Side-chain swaps in a minibinder against a bacterial NADAR domain

The starting design is a 73-residue helical minibinder set against a bacterial NADAR domain-containing protein. All structures and binding outcomes described here are computer predictions, not measurements.

Target sequence: MKDNSQLQNLEQLAPESKTEFLILPGKTIYFCFADEIPYGCFCNFSAHDFRLDNLYWQTSEHYFQAQKFVGTPYFEKVQQTKTPLEAANLGGDRTLPLRSDWRQVKDEFMYKAVLAKFQNHADIRDILLSTGNQLLIETTSHDYYWGCGEDGSGKNRLGQILMEVRTILRHSN

Starting binder: MVEEFLEAAKRLEIEISEEDAREMIRIMEENGDNSEEAGDLAYEYLKKRGFLSKTIYLLIELYPRVLRERKLR

The predicted pose of the binder on its target:
Amino acid sequence: MKDNSQLQNLEQLAPESKTEFLILPGKTIYFCFADEIPYGCFCNFSAHDFRLDNLYWQTSEHYFQAQKFVGTPYFEKVQQTKTPLEAANLGGDRTLPLRSDWRQVKDEFMYKAVLAKFQNHADIRDILLSTGNQLLIETTSHDYYWGCGEDGSGKNRLGQILMEVRTILRHSN
Amino acid sequence: MVEEFLEAAKRLEIEISEEDAREMIRIMEENGDNSEEAGDLAYEYLKKRGFLSKTIYLLIELYPRVLRERKLR
Repeated sequence: MKDNSQLQNLEQLAPESKTEFLILPGKTIYFCFADEIPYGCFCNFSAHDFRLDNLYWQTSEHYFQAQKFVGTPYFEKVQQTKTPLEAANLGGDRTLPLRSDWRQVKDEFMYKAVLAKFQNHADIRDILLSTGNQLLIETTSHDYYWGCGEDGSGKNRLGQILMEVRTILRHSN
Repeated sequence: MVEEFLEAAKRLEIEISEEDAREMIRIMEENGDNSEEAGDLAYEYLKKRGFLSKTIYLLIELYPRVLRERKLR
């Protein structure tokens, strides 16, 4: 429990509702913001570009959010946003025509984006592989699907996808 | 605190005025820092100021990070 970034989160992340997710030092890696070192690159906002589906993507966030609107003008509008935050805000606009099958396909698109991102950047690929078999958790308090949520009960689907990608990349190297 | 918060937001490419940051921080400080109530009140304030949902959640999540970093300096 001596990593300052991990210590910064422990007591605040473990009030009564988060106690069941108390962090065991050396076994769990937490990430949240793209500017954190070394694991900020696990965040979908990190500036690690790639090509996928014959198009250029500034971040995995841009790719993920754009897939919501395939076949509409909003696909390109999301792709062309200047920042991943703008892409996320536009992708979250409930007045836009979300594809009807989004709930069924969103994990697949996240997986494709994360895989392509880490395949395209050797430096972050090495960081991901360096985590061995450690548990990877997105500590986004407000997201119970992709992250662990405020009380740690969230699905952590982004962390799960990162660990799946880690396994794929390990066997390809 | 406000200065450090604005620097962190800028690094993350989150646009927020000093006025809005100062008021958000005051709300968080007066309601228990990182409590659920503080977050809810900050959310409602920022929503009234015209911020979009994802931006609001990032700002609220950023607050405890900046507070923690100040204690470590």

The binder lays its fourth helix across the target. Along it, Lys54, Thr55 and Leu58 meet the target helix bearing Leu85, Ala88 and Asn89, while Tyr57, Glu61, Leu62 and Arg65 face target loops bearing Phe33, Asp35, Ser141 and His142. Binder residues 11 to 14, at the end of the first helix and just beyond, add contacts from the side. Each variant is compared with the parent sequence, the best design up to that point.

Variant 1. With Tyr57 to Leu and Arg65 to Tyr introduced, predicted affinity falls sharply. In the parent, Tyr57 rests on target His142, while Arg65 lies against target Phe33 and forms a salt bridge with target Asp35. Tyrosine cannot supply that positive charge, a plausible cost, but the variant has no reliable placement to inspect.

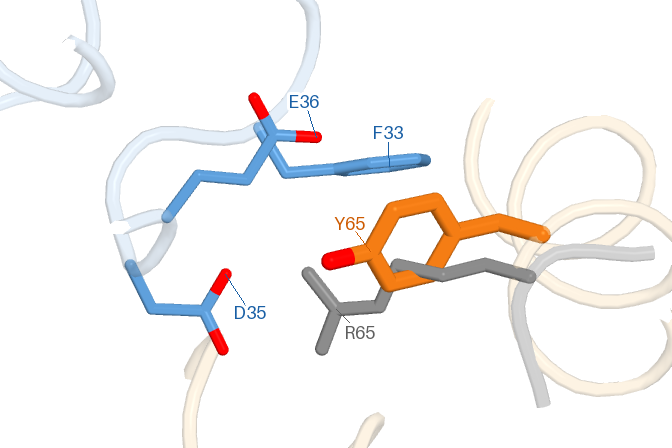
Arg65 to Tyr near target Phe33, Asp35 and Glu36, with the old side chain gray, the new one orange and target residues blue. The close-ups each come from a single predicted structure, whose polar contacts are dashed; the text follows the consensus of the predictions, so the two can differ.

Variant 2. Introduced together, Leu12 to Tyr and Arg68 to Leu are predicted to impair binding severely. Leu12 fits against target Phe33 and Asp35, whereas Arg68 has no lasting contact. The larger tyrosine may crowd that loop, though the model cannot dock this variant with confidence.

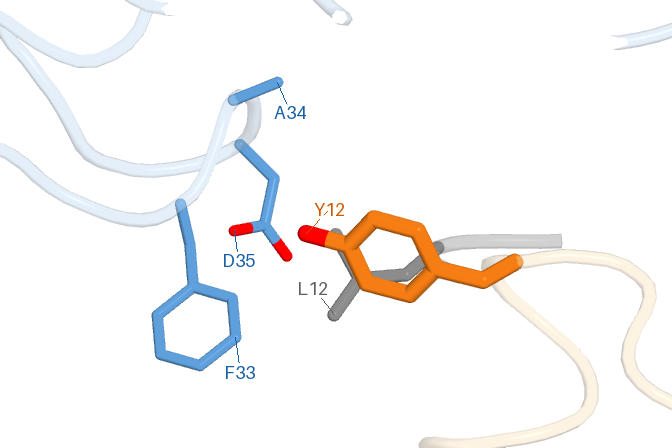
Leu12 to Tyr beside target Phe33, Ala34 and Asp35.

Variant 3. Swapping Tyr57 to Arg, Leu58 to Ile, Glu61 to Leu and Pro64 to Met appears, by prediction, to compromise binding heavily. No dependable complex emerges. Glu61 hydrogen-bonds to the side chain and backbone of target Ser141, which leucine's side chain cannot do, but any of the swaps could contribute.

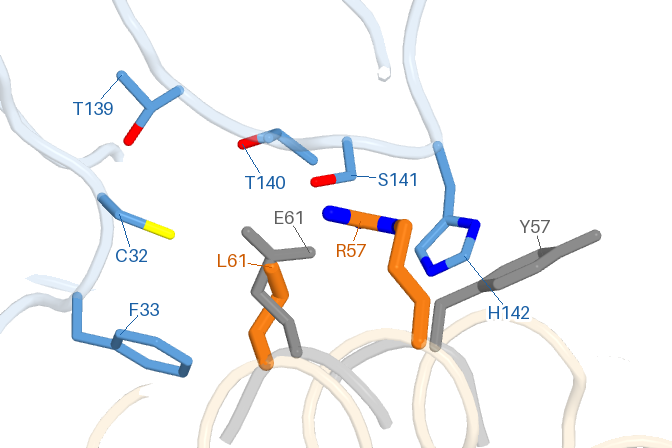
Glu61 to Leu and Tyr57 to Arg, laid onto the parent's pose near target Phe33, Ser141 and His142.

Variant 4. The variant with Leu12 to Asn, Glu13 to Ile, Glu61 to Gln and Arg65 to Tyr is greatly impaired in predicted binding, and its position is uncertain. It alters the binder's partners for target Phe33, Asp35, Thr83 and Ser141 all at once, so no single cause can be assigned.

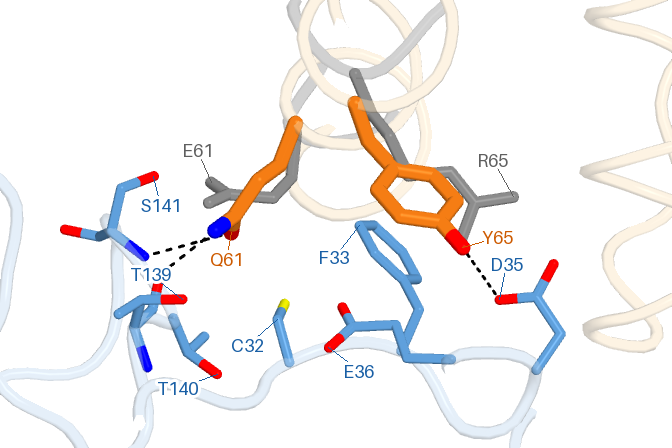
Glu61 to Gln and Arg65 to Tyr near target Phe33, Asp35 and Ser141.

Variant 5. For Glu37 to Leu, Lys54 to Ile, Glu61 to Asp and Leu72 to Ala, the prediction is enhanced binding. Ile54 gives up lysine's contact with target Phe45 but sits against target Leu85, Ala88 and Asn89, a largely nonpolar patch that may suit it. The shorter Asp61 leaves target Cys32 yet keeps the hydrogen bonding to Ser141. Positions 37 and 72 make no steady contact, although binder Glu36 is no longer close to the like charge of target Glu150. The swaps share the credit, and all pass into the new parent sequence.

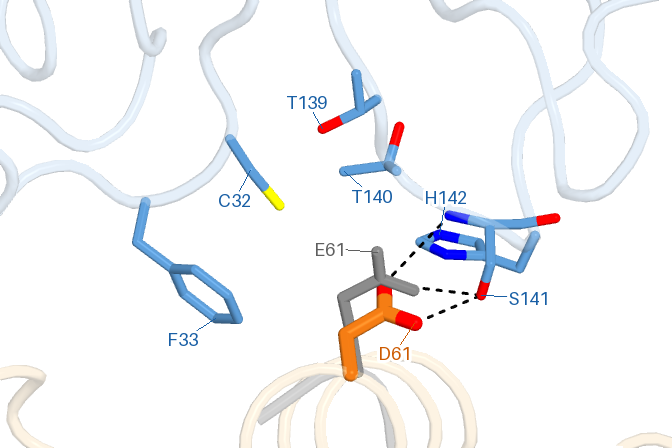
Glu61 to Asp among target Cys32, Phe33, Ser141 and His142.

Variant 6. With Ile54 to Trp and Tyr57 to Ala in place, computed affinity drops steeply. Trp54 retains target Ala88 and Asn89 but loses Leu85, perhaps because its bulky ring fits poorly. Ala57 still touches target His142, with much less surface to offer.

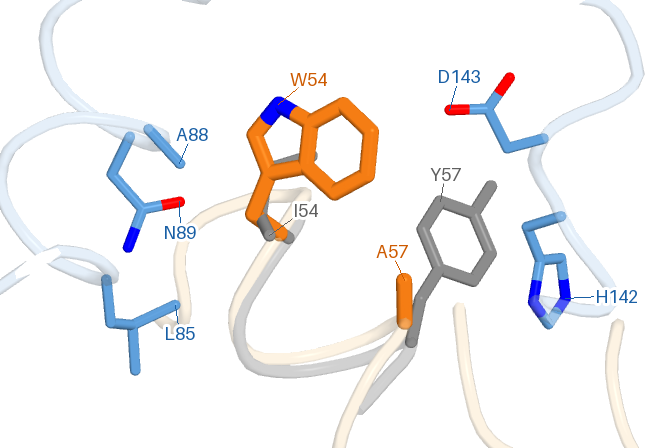
Ile54 to Trp and Tyr57 to Ala near target Leu85, Ala88, Asn89 and His142.

Variant 7. In this binder, Leu58 to Asn and Arg65 to Gln are expected to weaken binding drastically. The parent's Leu58 lies against target Phe45 and Leu85, and its Arg65 now pairs with target Glu36 as well as Asp35. Neutral amides probably suit neither the oily patch nor the acidic one, though no trustworthy structure confirms this.

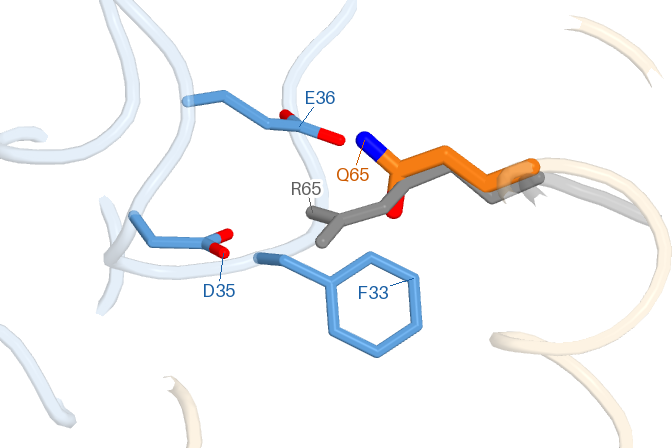
Arg65 to Gln, laid onto the parent's pose beside target Phe33, Asp35 and Glu36.

Variant 8. In the model, Leu52 to Phe, Thr55 to Leu, Leu58 to Met and Asp61 to Glu appear to compromise binding badly. The binder finds no convincing seat. Leucine cannot reproduce Thr55's hydrogen bond to target Asn89, and larger side chains may crowd the target helix. Glu61 is a less likely sole cause, since the starting design accommodates it.

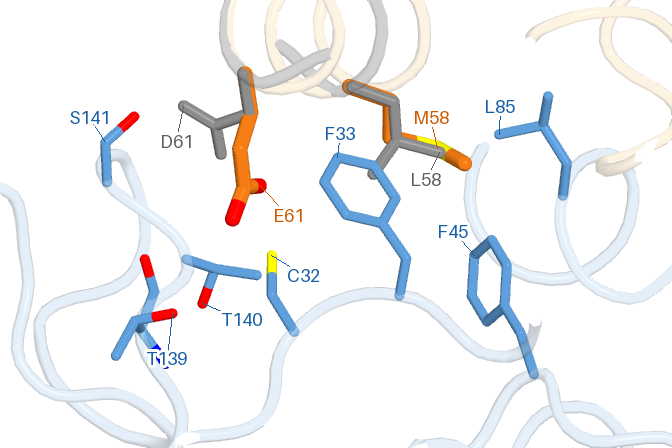
Asp61 to Glu and Leu58 to Met, laid onto the parent's pose near target Phe33, Phe45, Leu85 and Ser141.

Variant 9. Predicted binding of the Arg11 to Gln, Tyr57 to Ala variant is impaired. Arg11's salt bridge with target Asp35 becomes a hydrogen bond, and Ala57 stays against target His142. Variant 6 shares Ala57 and fares worse, which suggests that Trp54 carries a cost of its own.

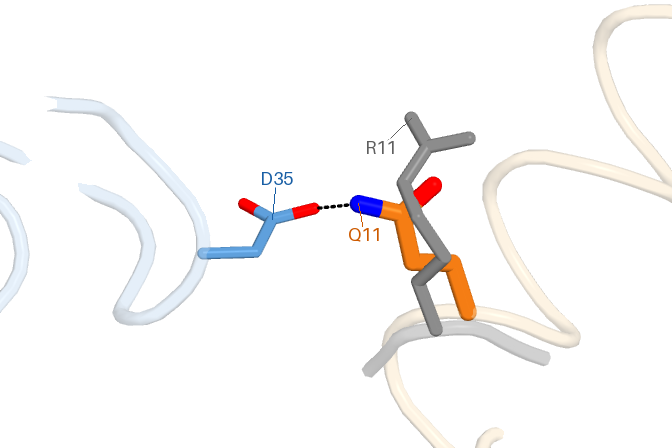
Arg11 to Gln beside target Asp35.

Variant 10. For Tyr57 to Thr with Leu58 to Phe, the forecast is much reduced binding. Thr57 keeps contact with target His142. Phe58 holds target Phe45 but trades Leu85 for Phe33, and binder Ile54 also loses Leu85. The ring may be too large for leucine's space, although its effect is not isolated.

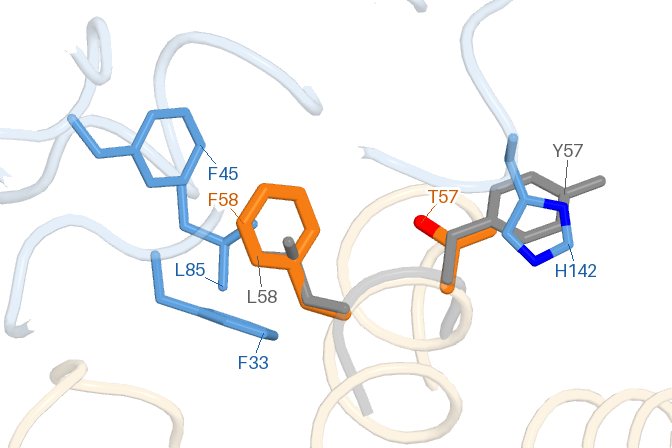
Leu58 to Phe and Tyr57 to Thr among target Phe33, Phe45, Leu85 and His142.

Variant 11. With Arg11 to Asn and Tyr57 to Val, modelled affinity falls. Asn11 makes no steady contact, so its predecessor's bridge to target Asp35 is gone, while Val57 still meets target His142. As in variant 9, the lost charge, the lost ring or both could be responsible.

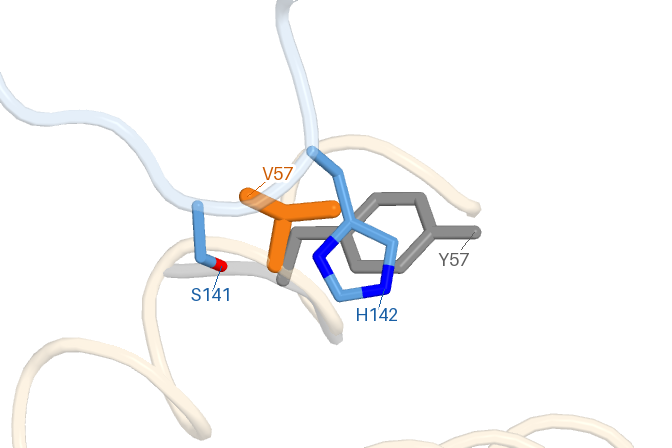
Tyr57 to Val beside target Ser141 and His142.

Variant 12. Together, Ile54 to Val and Asp61 to Val are predicted to impair binding greatly. Val54 preserves isoleucine's contacts. Val61 still touches target Phe33 but cannot hydrogen-bond to Ser141, and binder Arg65 loses its bridge to target Glu36. These changes point to position 61 as the likelier cause.

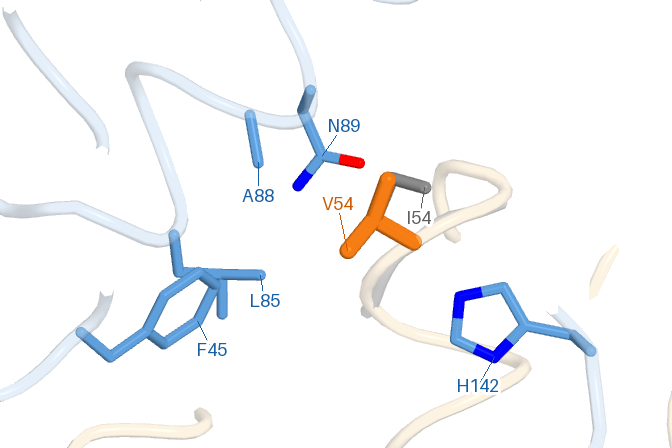
Ile54 to Val near target Leu85, Ala88 and Asn89.

Variant 13. By computation, Thr55 to Asn and Arg65 to Phe appear to undermine binding severely, leaving no credible docked structure. Asparagine is polar but lacks the branched shape that Thr55 sets against target Leu85. Phenylalanine might pack against target Phe33 but offers no charge to Asp35 and Glu36.

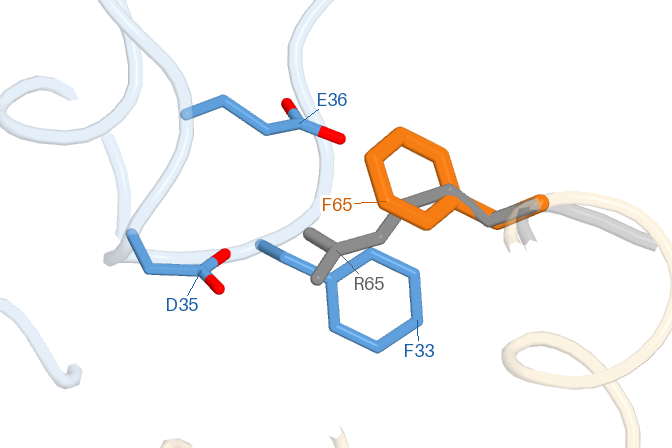
Arg65 to Phe, laid onto the parent's pose beside target Phe33, Asp35 and Glu36.

Variant 14. The Leu52 to Pro, Pro64 to Lys variant is improved in predicted binding. Pro52 maintains contact with target Asn89 and may stiffen the loop before the fourth helix. Lys64 forms a salt bridge with target Glu150 where proline had no steady partner, and removing a mid-helix proline may also help. The gain comes even though binder Ile54 loses its contacts with target Leu85 and Asn89. Both swaps enter the parent sequence.

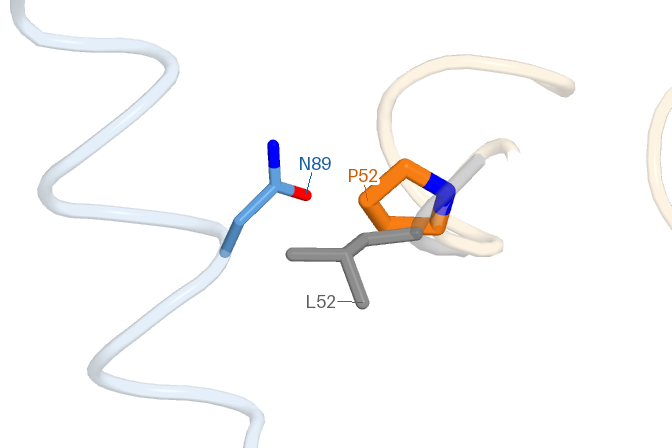
Leu52 to Pro beside target Asn89.

Variant 15. For Asn34 to Asp with Tyr57 to His, the prediction is little change in binding. Position 34, in a binder loop, has no steady target contact either way. His57 rests on target His142 as tyrosine does, suggesting that a smaller ring suffices. The parent stands.

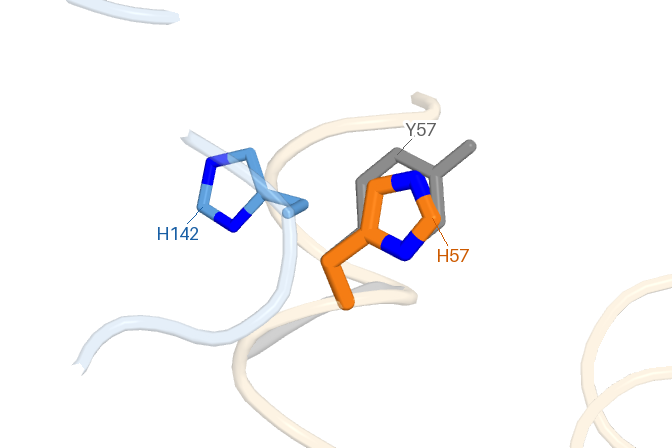
Tyr57 to His against target His142.

Variant 16. With Glu13 to Gln and Tyr43 to Phe introduced, predicted affinity holds about steady. Gln13 keeps the contact with target Thr83, which seems not to need a charge, and position 43 stays off the interface. Binder Leu12 gains a contact with target Ala34 without evident benefit, and neither swap is kept.

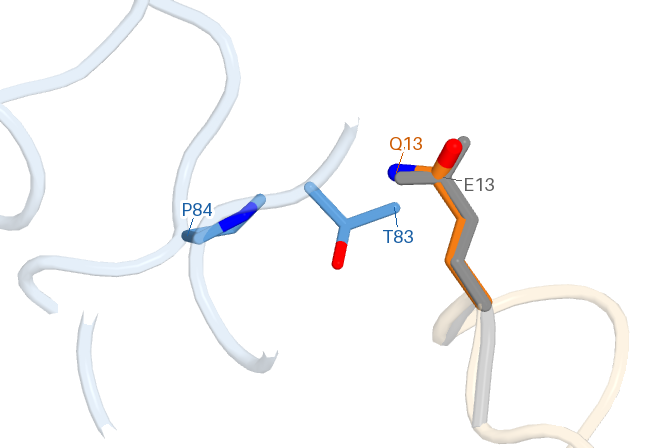
Glu13 to Gln near target Thr83 and Pro84.

Variant 17. Glu44 to Ala and Tyr57 to His are expected to have little effect on binding. Position 44, in the third helix, makes no lasting contact before or after, and His57 again lies against target His142. The parent is unchanged.

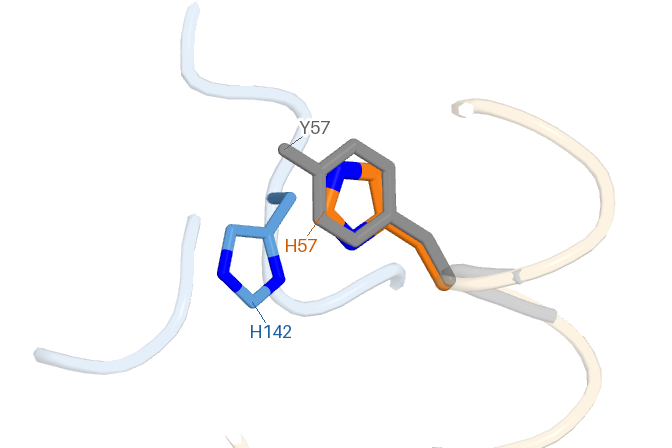
Tyr57 to His beside target His142.

Variant 18. In the calculation, Tyr57 to Phe with Glu69 to His appears neutral for binding. Phe57 preserves the contact with target His142, so tyrosine's hydroxyl seems dispensable, and position 69 has no steady partner. These swaps are not adopted.

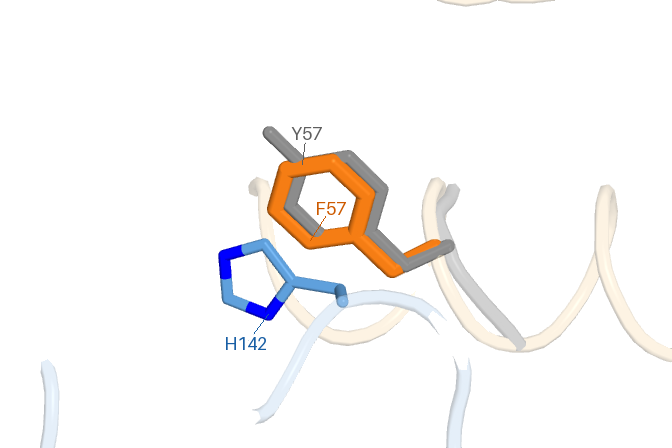
Tyr57 to Phe against target His142.

The best design is variant 14, which carries Glu37 to Leu, Leu52 to Pro, Lys54 to Ile, Glu61 to Asp, Pro64 to Lys and Leu72 to Ala. Its interface is modelled with confidence, and its predicted binding is far better than the starting design's.

Final binder: MVEEFLEAAKRLEIEISEEDAREMIRIMEENGDNSELAGDLAYEYLKKRGFPSITIYLLIDLYKRVLRERKAR

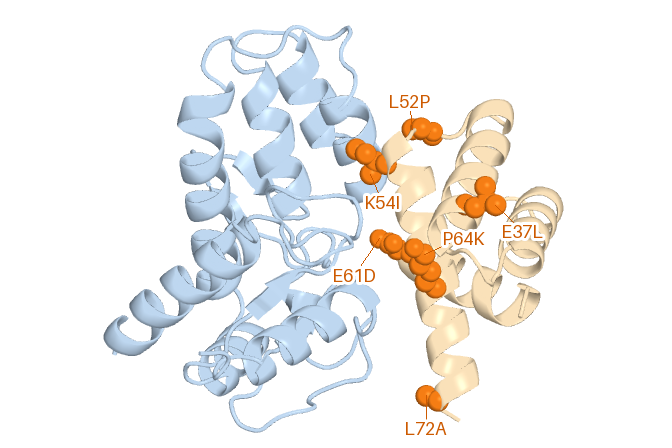
The whole final complex, with the target pale blue, the binder pale orange and side chains that differ from the start as orange spheres.

Because the swaps come in groups, the lessons for single positions are inferences. The predictions favor positive charge facing the target's acidic loops: binder Arg11 at Asp35, Arg65 at Asp35 and Glu36, and Lys64 at Glu150. They favor a carboxylate at binder position 61 for target Ser141, and an aromatic ring at 57 for target His142, where Tyr, His and Phe serve similarly. Moderately sized nonpolar side chains suit the rest, with Leu12 and Leu62 on target Phe33, Leu58 on Phe45 and Ile54 on Ala88. Binder Thr55 supplies both packing on target Leu85 and a hydrogen bond to Asn89, which Pro52 also touches. The changes to avoid, by these predictions, are neutral replacements for Arg11 or Arg65, nonpolar residues at 61, loss of the ring at 57, and bulky aromatics at 12, 54 or 58.